Mutating an antibody Fv against a bacterial 3-deoxy-manno-octulosonate-8-phosphatase

The starting design is an antibody Fv that sits on loops and adjoining helices of a bacterial 3-deoxy-manno-octulosonate-8-phosphatase. All structures and binding effects here are computed predictions, and none has been measured.

Target: MIKLIVLDVDGTLTDGKLYVTNLGDEMKAFNVKDGLGITQAISQGKEIAIITGKTSQIVTKRCQELGIKEIHQGIKNKIATLDLILEKYSISYDNVAYMGDDLIDLAVMKKCKLAGAPKDSVEEILNISDFISTKNGGDGAVREFIEYILKKENLWNNVVNHFVPTEQ

Starting Fv: VH: QVQLVQSGAEVKKPGASVKVSCKASGYDFTGYWMHWVRQAPGQRLEWMGDIAPRSGRAGYNQKFKGRVTITRDTSASTAYMELSSLRSEDTAVYYCARERGDILDSWGQGTLVTVSS VL: DIVMTQSPLSLPVTPGEPASISCRSRQSLQDSDGTSYVAWYLQKPGQSPQLLIYKADNRESGVPDRFSGSGSGTDFTLKISRVEAEDVGVYYCFQYEYYPLTFGGGTKLEIK

This is the structural model for those sequences.
């Protein structure tokens, strides 16, 4: 059973483009379908974690909006950070689904039960992934990954029924 | 030594609610998921839901969603299951069980809940 | 929901003889890692369930080696090489590959 879904940000929740100005302002674009997927995974009892090398208040605000409590930014060693999360919740890599798109995710993704990749991931990531989305990063890849996880565990009907109430 | 000690038997009327407690000892309560399973007289075991004690996030069998609430108090090392709108078919023994490595390895003694008019 | 079908429903056994209990599902319980997430529990009269076998064929610590599990995919078997008087009770198979987690209907083992 997957208990933890770990997501990279740039190139996974976003399209991987950097939008910066001469004054140092930055922008990030997130997909609302990914957002609903994340909130519905949480409603089905999944823990969500963000592990990213960059630090951004944009990411912090988006995570808070979605109810993500495990926000890990400025991370140099993704395995070491994930090891701490696993210890905190007393779970193992056998309970982890991880979606990432580039070489910095390769080592940690190889350790996880379920490795997922956006369509536009680098070849090395695609080659080790158990799930390859039909969507690019920032364009619904995370949503597809979450749907796959919840369907595989027979939880997706609970999500659909929440939006189409039944009498039982 | 892992121990799960449940609250005592209860008798309830239809339409009432019941809250069963499960006090854990002999291990780090927040480090292991807790499940609730019931068994009606002469019937099979039926999974009701689970809880991650550190975060408090719960998952439910859809059969019981809307009537069952699983909670915990980390300072008391205690998990709770509350079942509302009781029916006669809810008469059962209710168990808590600790998860280790995805499997339910330690069980409470069970709590009989009887629903009768 | 995954239906776990056990057979036989009742199993009278002479002490010292072997016993075999079957459990079947309609869908494969084998995960992509090749492991079948099936367990076996014994519920002795008046007691809580106790774990015997997990991941189809792994014996839990402290369980006598006369108990063994086998099978994969949709068909699973619990074997007791020599039944003892203390083995009396109801045996349940259990799947933990899909939500909701589900138990079999049980097999009552009795001494003749």
């Amino acid at each position: 059973m997957i208990k933890l879904i770990v997501l990279d940000v740039d190139g996974t929740l976003t399209d991987g483009k950097l939008y910066v100005t001469n004054l140092g302002d930055e922008m990030k674009a997130f997909n609302v379908k990914d957002g609903l997927g994340i909130t519905q995974a949480i409603s089905q009892g999944k823990e969500i974690a963000i592990i990213t090398g960059k630090t951004s208040q944009i990411v912090t605000k988006r995570c808070q909006e979605l109810g993500i409590k495990e926000i890990h930014q400025g991370i140099k060693n993704k395995i070491a950070t994930l090891d701490l999360i696993l210890e905190k919740y007393s779970i193992s890599y056998d309970n982890v689904a991880y979606m990432g798109d580039d070489l910095i995710d390769l080592a940690v993704m190889k350790k996880c039960k379920l490795a997922g990749a956006p369509k536009d991931s680098v070849e090395e990531i695609l080659n080790i992934s158990d799930f390859i989305s039909t969507k690019n990063g920032g364009d619904g890849a995370v949503r597809e990954f979450i749907e796959y996880i919840l369907k595989k565990e027979n939880l997706w009907n609970n999500v659909v029924n929440h939006f189409v109430p039944t009498e039982q | 030594q892992v121990q799960l000690v449940q609250s005592g038997a209860e008798v309830k009327k239809p339409g009432a609610s019941v809250k069963v407690s499960c006090k854990a000892s002999g291990y780090d309560f927040t480090g292991y998921w807790m499940h609730w399973v019931r068994q009606a007289p002469g019937q099979r075991l039926e999974w009701m839901g689970d809880i991650a004690p550190r975060s408090g996030r719960a998952g439910y069998n859809q059969k019981f969603k809307g009537r069952v609430t699983i909670t915990r108090d980390t300072s008391a090392s205690t998990a709770y299951m509350e079942l509302s709108s009781l029916r006669s078919e809810d008469t059962a023994v209710y168990y808590c069980a600790r998860e280790r490595g995805d499997i339910l390895d330690s069980w409470g003694q069970g709590t009989l809940v009887t629903v009768s008019s | 929901d995954i239906v776990m079908t056990q057979s036989p429903l009742s199993l009278p056994v002479t002490p010292g003889e072997p016993a075999s209990i079957s459990c079947r599902s309609r869908q494969s319980l084998q995960d992509s890692d090749g492991t079948s997430y099936v367990a076996w529990y014994l519920q002795k009269p008046g007691q809580s369930p106790q774990l015997l076998i997990y991941k189809a064929d792994n014996r839990e610590s402290g369980v006598p080696d006369r108990f063994s599990g086998s099978g994969s995919g949709t068909d699973f078997t619990l074997k007791i090489s020599r039944v003892e008087a203390e083995d009396v009770g109801v045996y349940y198979c259990f799947q933990y590959e899909y939500y909701p987690l589900t138990f079999g209907g049980g097999t009552k083992l009795e001494i003749k």

Numbering is sequential along each chain rather than following an antibody scheme. H: and L: mark the binder's heavy and light chains, and unprefixed residues belong to the target.

The heavy chain surrounds K3 with H:W33, H:E99 and H:D102, and also reaches E47 and the K88 to S90 stretch. On the light chain, CDR-L1 pairs aspartates with K113, while CDR-L3 lies along K152 to L155. Each variant is built on, and compared with, the best design so far, the incumbent.

What the L:Y99R variant does to predicted binding is reduce it sharply. This CDR-L3 tyrosine packs against M1, E153 and L155, and its backbone hydrogen bonds to E153 and N154. With arginine, the complex cannot be placed reliably. A long, charged side chain may be a poor match for the greasy M1 and L155.

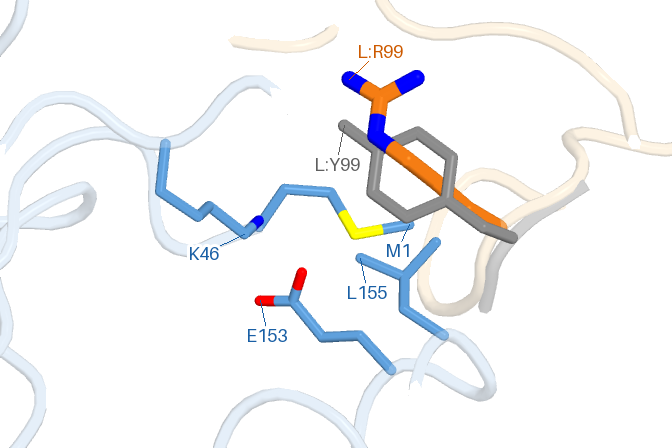
L:Y99R overlaid on the earlier design's pose near M1, K46, E153 and L155, with the old side chain gray, the new one orange and target residues blue. In every panel, a dashed line is a polar contact in that particular model; only those that persist from model to model count as bonds in the text.

There is reason to expect that H:L104F makes binding much weaker. The CDR-H3 leucine has no lasting contact with the target, yet phenylalanine leaves the binding pose uncertain. Contacts don't explain this, though the ring might disturb the Fv's own packing.

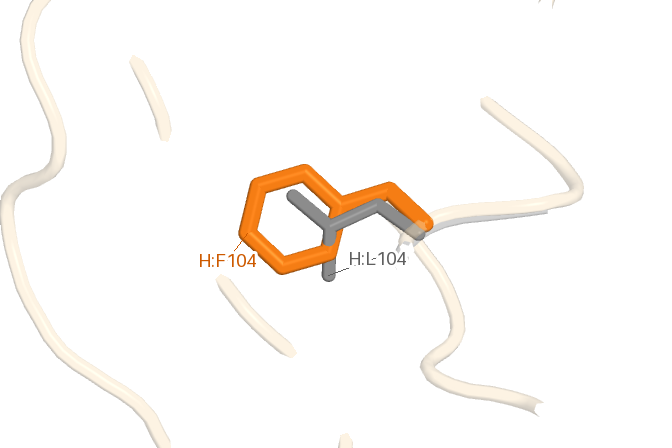
H:L104F overlaid on the earlier design's pose, with no target residue near enough to draw.

H:G31N/H:A58H/L:Y99M is expected to lower affinity greatly. H:G31 in CDR-H1 bonds to S90 through its backbone, and H:A58 in CDR-H2 grazes S43 and G45. Both gain bulk close to the target while L:Y99 loses its ring. No dependable pose emerges, and the blame cannot be divided.

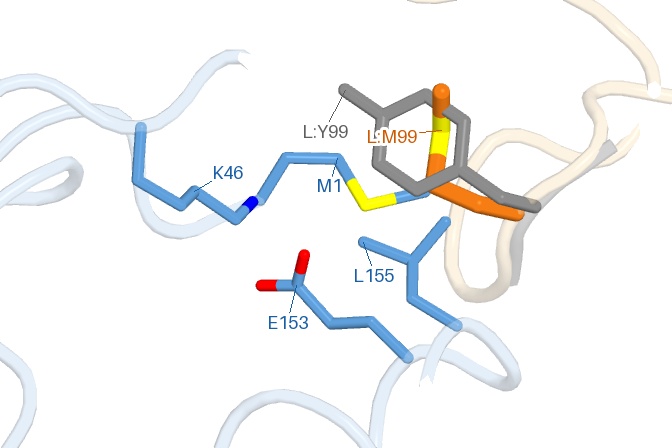
L:Y99M overlaid on the earlier design's pose near M1, K46, E153 and L155.

In silico, the affinity of L:Y99F/L:P100I falls far below the incumbent's. Phenylalanine removes only a hydroxyl, but replacing L:P100, which just brushes N154, also takes a backbone restraint out of CDR-L3. The pose is again unresolved, and either mutation could be responsible.

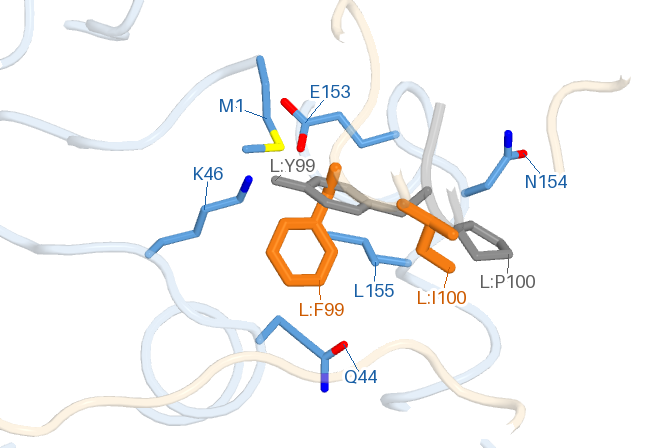
L:Y99F/L:P100I with M1, Q44, K46, E153, N154 and L155.

What H:Y32H/H:R57N/L:Y99A does to predicted binding is improve it, so this becomes the incumbent. In CDR-H1, H:Y32 only skims S90, whereas histidine packs on it and forms a hydrogen bond. In CDR-H2, H:R57 has a salt bridge to E47, packing on I42 and a bond to the G67 backbone; the shorter asparagine instead hydrogen bonds to E47 and the K46 backbone. L:A99 gives up the M1 contact but keeps L155 and the backbone bond to E153. Smaller residues may let the loops seat better, although no single mutation can claim the gain.

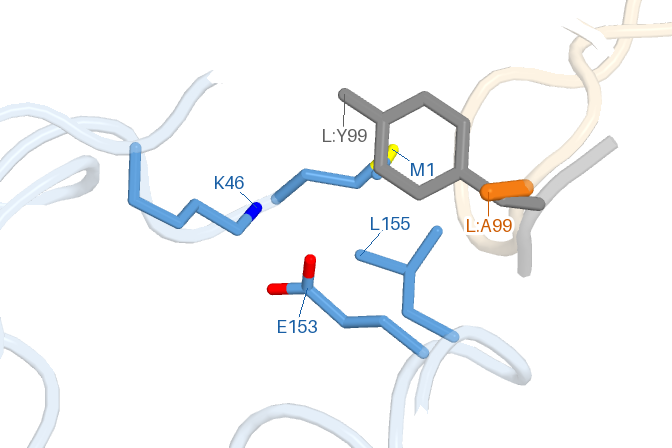
L:Y99A with M1, K46, E153 and L155.

There is reason to expect that H:N57R/H:A58T/L:A99Y makes binding much weaker. The restored arginine regains the E47 salt bridge and the tyrosine regains M1, while H:T58, like the alanine, only brushes the region around G45. However, the bond to the K46 backbone goes, and H:H32 loses its hold on S90. This supports keeping the smaller residues as a set, and shows that an extra salt bridge need not make a better design.

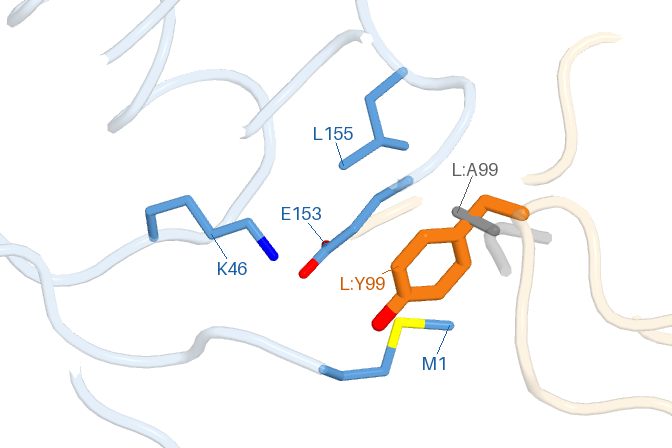
L:A99Y with M1, K46, E153 and L155.

L:T35I is expected to leave affinity about where it is. Neither threonine nor isoleucine engages the target from this CDR-L1 position, so the added hydrophobic surface apparently has nothing to work with. The incumbent stays.

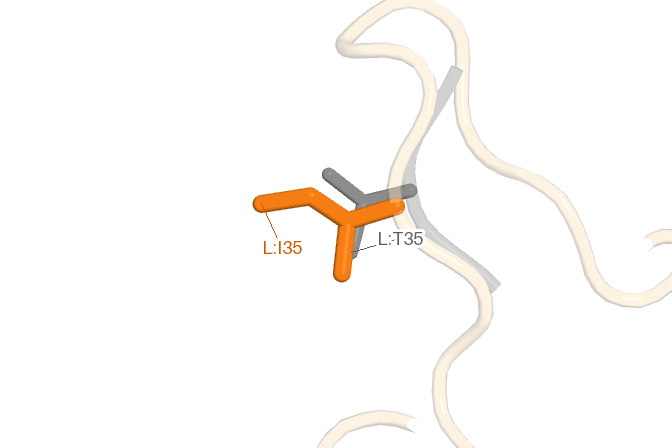
L:T35I, with no target residue near enough to draw.

In silico, the affinity of L:Y98I is on par with the incumbent's, and the mutation is not kept. The CDR-L3 tyrosine lies across K152, E153 and N154, while isoleucine reaches only N154. Elsewhere, H:G101 gains a backbone bond to S90 and L:Y37 a bond to D94, though H:D102 comes close to the like-charged D94. The ring seems dispensable, perhaps because these shifts balance out.

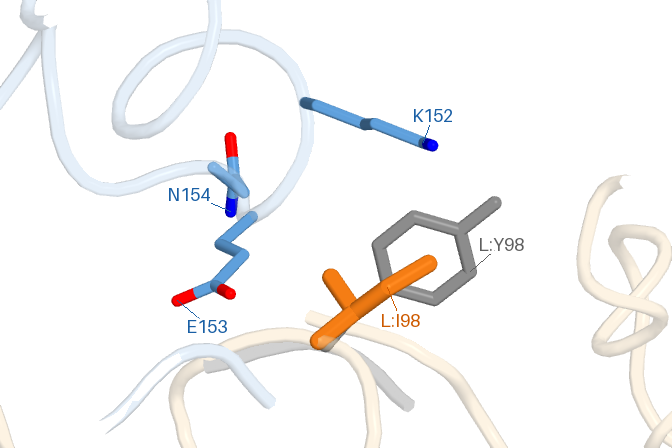
L:Y98I with K152, E153 and N154.

What L:D33W/L:Y37N does to predicted binding is reduce it severely. Both CDR-L1 residues hold K113, L:D33 by a salt bridge and L:Y37 by a hydrogen bond. The variant has no trustworthy pose. Tryptophan brings bulk without charge and asparagine may be too short to reach, so losing both partners together is a plausible cause.

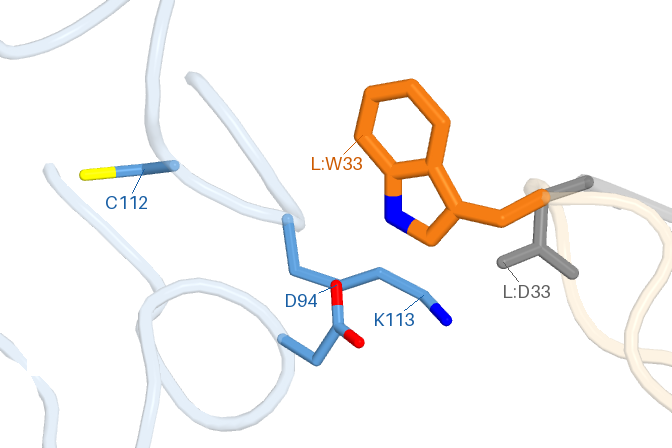
L:D33W overlaid on the earlier design's pose near D94, C112 and K113.

There is reason to expect that H:H35Y makes binding stronger, and it is carried forward. The CDR-H1 histidine hardly reaches K3, but the longer tyrosine hydrogen bonds to it. L:D31 also picks up a salt bridge to K152 and L:Y37 a bond to D94, although H:D102 nears D94. As this is a lone mutation, the credit is clear, and the likely reason is a hydroxyl placed to accept a bond from the lysine.

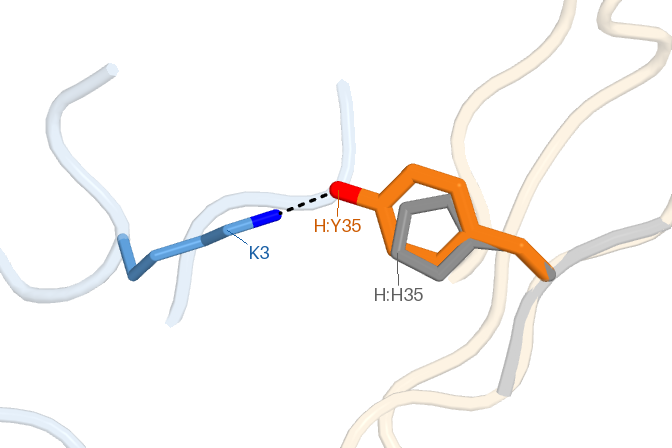
H:H35Y with K3.

H:Y35R/L:D33S/L:E97G is expected to leave affinity roughly intact, so the incumbent stands. H:R35 replaces the bond to K3 with a nearby positive charge. L:S33 loses the K113 salt bridge but also relieves a repulsion with D94, and L:G97 drops faint CDR-L3 contacts with M1 and E153. Meanwhile H:D50 pairs with K3, H:A58 bonds to G45 and H:Q62 to N158, while H:G31 and H:R54 lose bonds to the target backbone. The tie probably reflects compensation, so it doesn't show that each mutation is harmless.

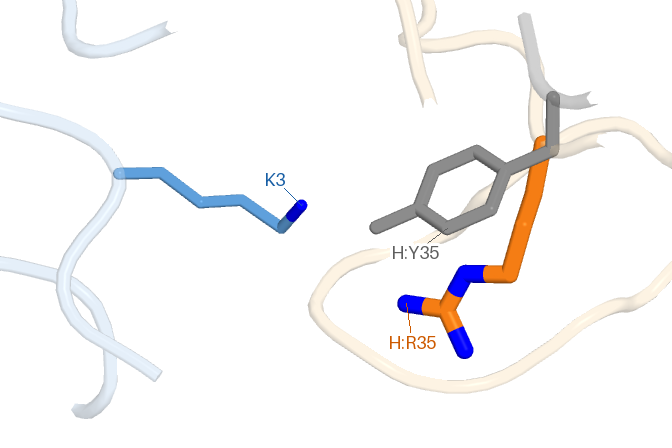
H:Y35R with K3.

In silico, the affinity of H:L104F on the present incumbent declines. The drop is milder than on the starting design, and neither side chain makes steady contact with the target. Losing in both backgrounds suggests that leucine suits the internal structure of the Fv better.

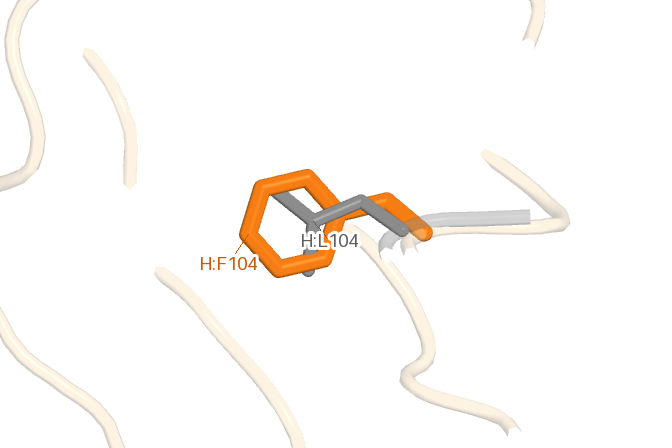
H:L104F, with no target residue within drawing range.

What H:R100K/L:S32D does to predicted binding is improve it, and both mutations are kept. In CDR-H3, H:R100 has only a glancing contact with S90, and lysine has no stable one. In CDR-L1, L:S32 just grazes K152, whereas aspartate forms a salt bridge with it, taking over from L:D31. H:A58 also gains a backbone bond to G45. A dedicated acid for K152 is an appealing explanation, but neither mutation is tested alone.

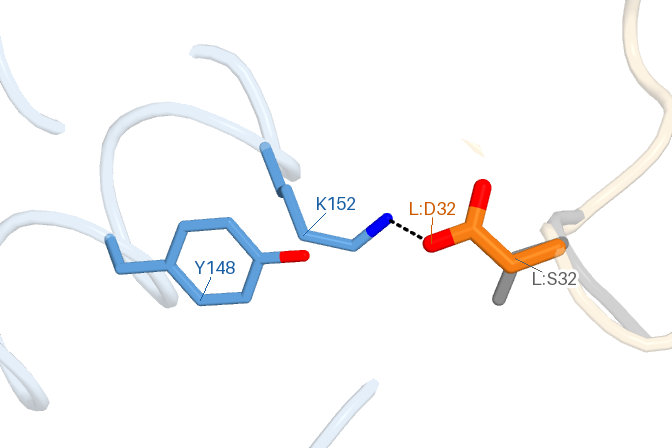
L:S32D with Y148 and K152.

There is reason to expect that H:G31W/L:K55Y makes binding far weaker. The glycine's backbone bonds closely to S90, and L:K55 in CDR-L2 forms a salt bridge with D94. The model finds no convincing pose for the variant. Tryptophan could crowd the S90 loop, and tyrosine cannot supply the charge that complements D94.

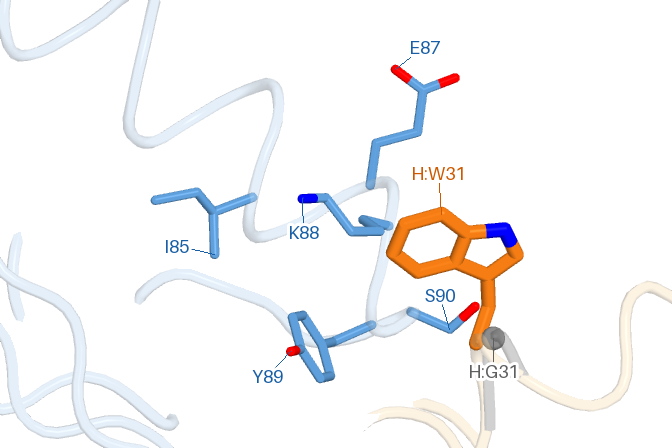
H:G31W overlaid on the earlier design's pose near I85, E87, K88, Y89 and S90.

H:R54K is expected to lower affinity. The CDR-H2 arginine packs on K88 and Y89 and hydrogen bonds to the K88 backbone. Lysine preserves the charge and packing but misses that bond. The H:A58 bond to G45 also goes, while L:D31 regains K152. Arginine's reach and hydrogen bonding geometry seem to matter beyond its charge.

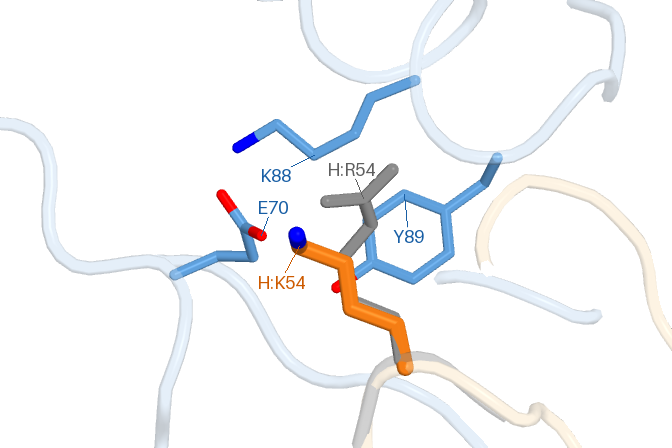
H:R54K with E70, K88 and Y89.

In silico, the affinity of H:R54A/H:I103V/L:V38L falls below the incumbent's. Alanine still touches Y89 but loses both the packing and the bond at K88. The CDR-H3 and CDR-L1 swaps have no steady target contact before or after. The result agrees with H:R54K, although indirect effects from those swaps remain possible.

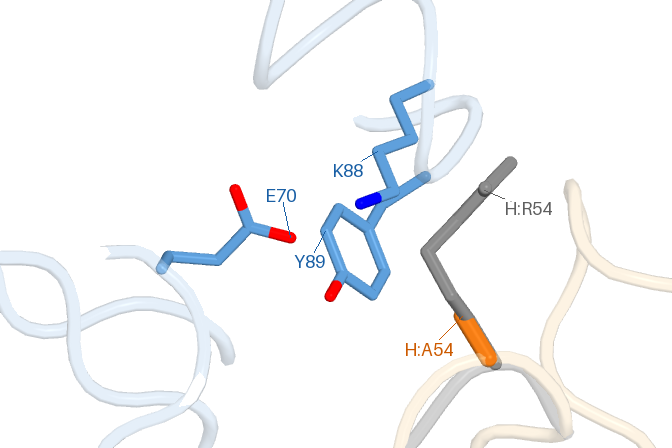
H:R54A with E70, K88 and Y89.

The overall best design carries H:Y32H/H:H35Y/H:R57N/H:R100K/L:S32D/L:Y99A. Its modelled interface is confident, and it is predicted to bind far better than the start.

Final Fv: VH: QVQLVQSGAEVKKPGASVKVSCKASGYDFTGHWMYWVRQAPGQRLEWMGDIAPRSGNAGYNQKFKGRVTITRDTSASTAYMELSSLRSEDTAVYYCAREKGDILDSWGQGTLVTVSS VL: DIVMTQSPLSLPVTPGEPASISCRSRQSLQDDDGTSYVAWYLQKPGQSPQLLIYKADNRESGVPDRFSGSGSGTDFTLKISRVEAEDVGVYYCFQYEYAPLTFGGGTKLEIK

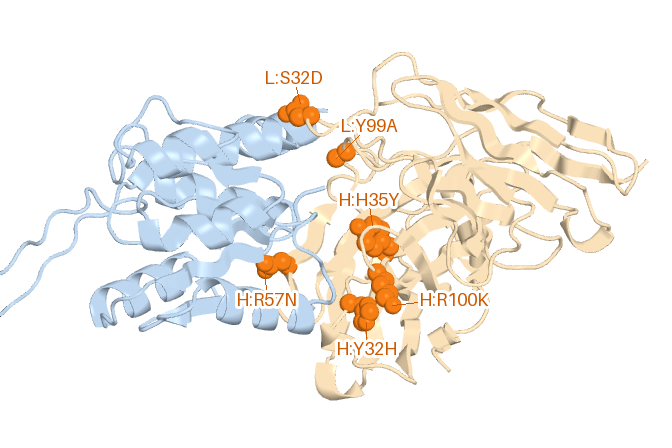
The whole final complex, with the target pale blue, the binder pale orange and side chains that differ from the start as orange spheres.

The predictions favor a binder that meets this target's lysines with acids and hydroxyls: H:Y35 at K3, flanked by H:W33 and H:E99, L:D32 at K152, and L:D31 and L:Y37 at K113. L:D33 also serves K113, but sits near the like-charged D94, which L:K55 complements. Exposed target backbone is the other recurring handhold. The favored arrangement is arginine at H:54 for K88, glycine and histidine at H:31 and H:32 for S90, a short polar residue at H:57 for K46 and E47, and alanines at H:58 and L:99, where backbone meets backbone. Several of these preferences rest on combined mutations.

L:35 and L:98 look tolerant, at least of isoleucine. The predictions argue against shortening H:R54, putting phenylalanine at H:104 or arginine at L:99, and removing the contacts of L:D33 and L:Y37 together. More tentatively, they discourage adding bulk at H:31 or H:58 and replacing L:P100.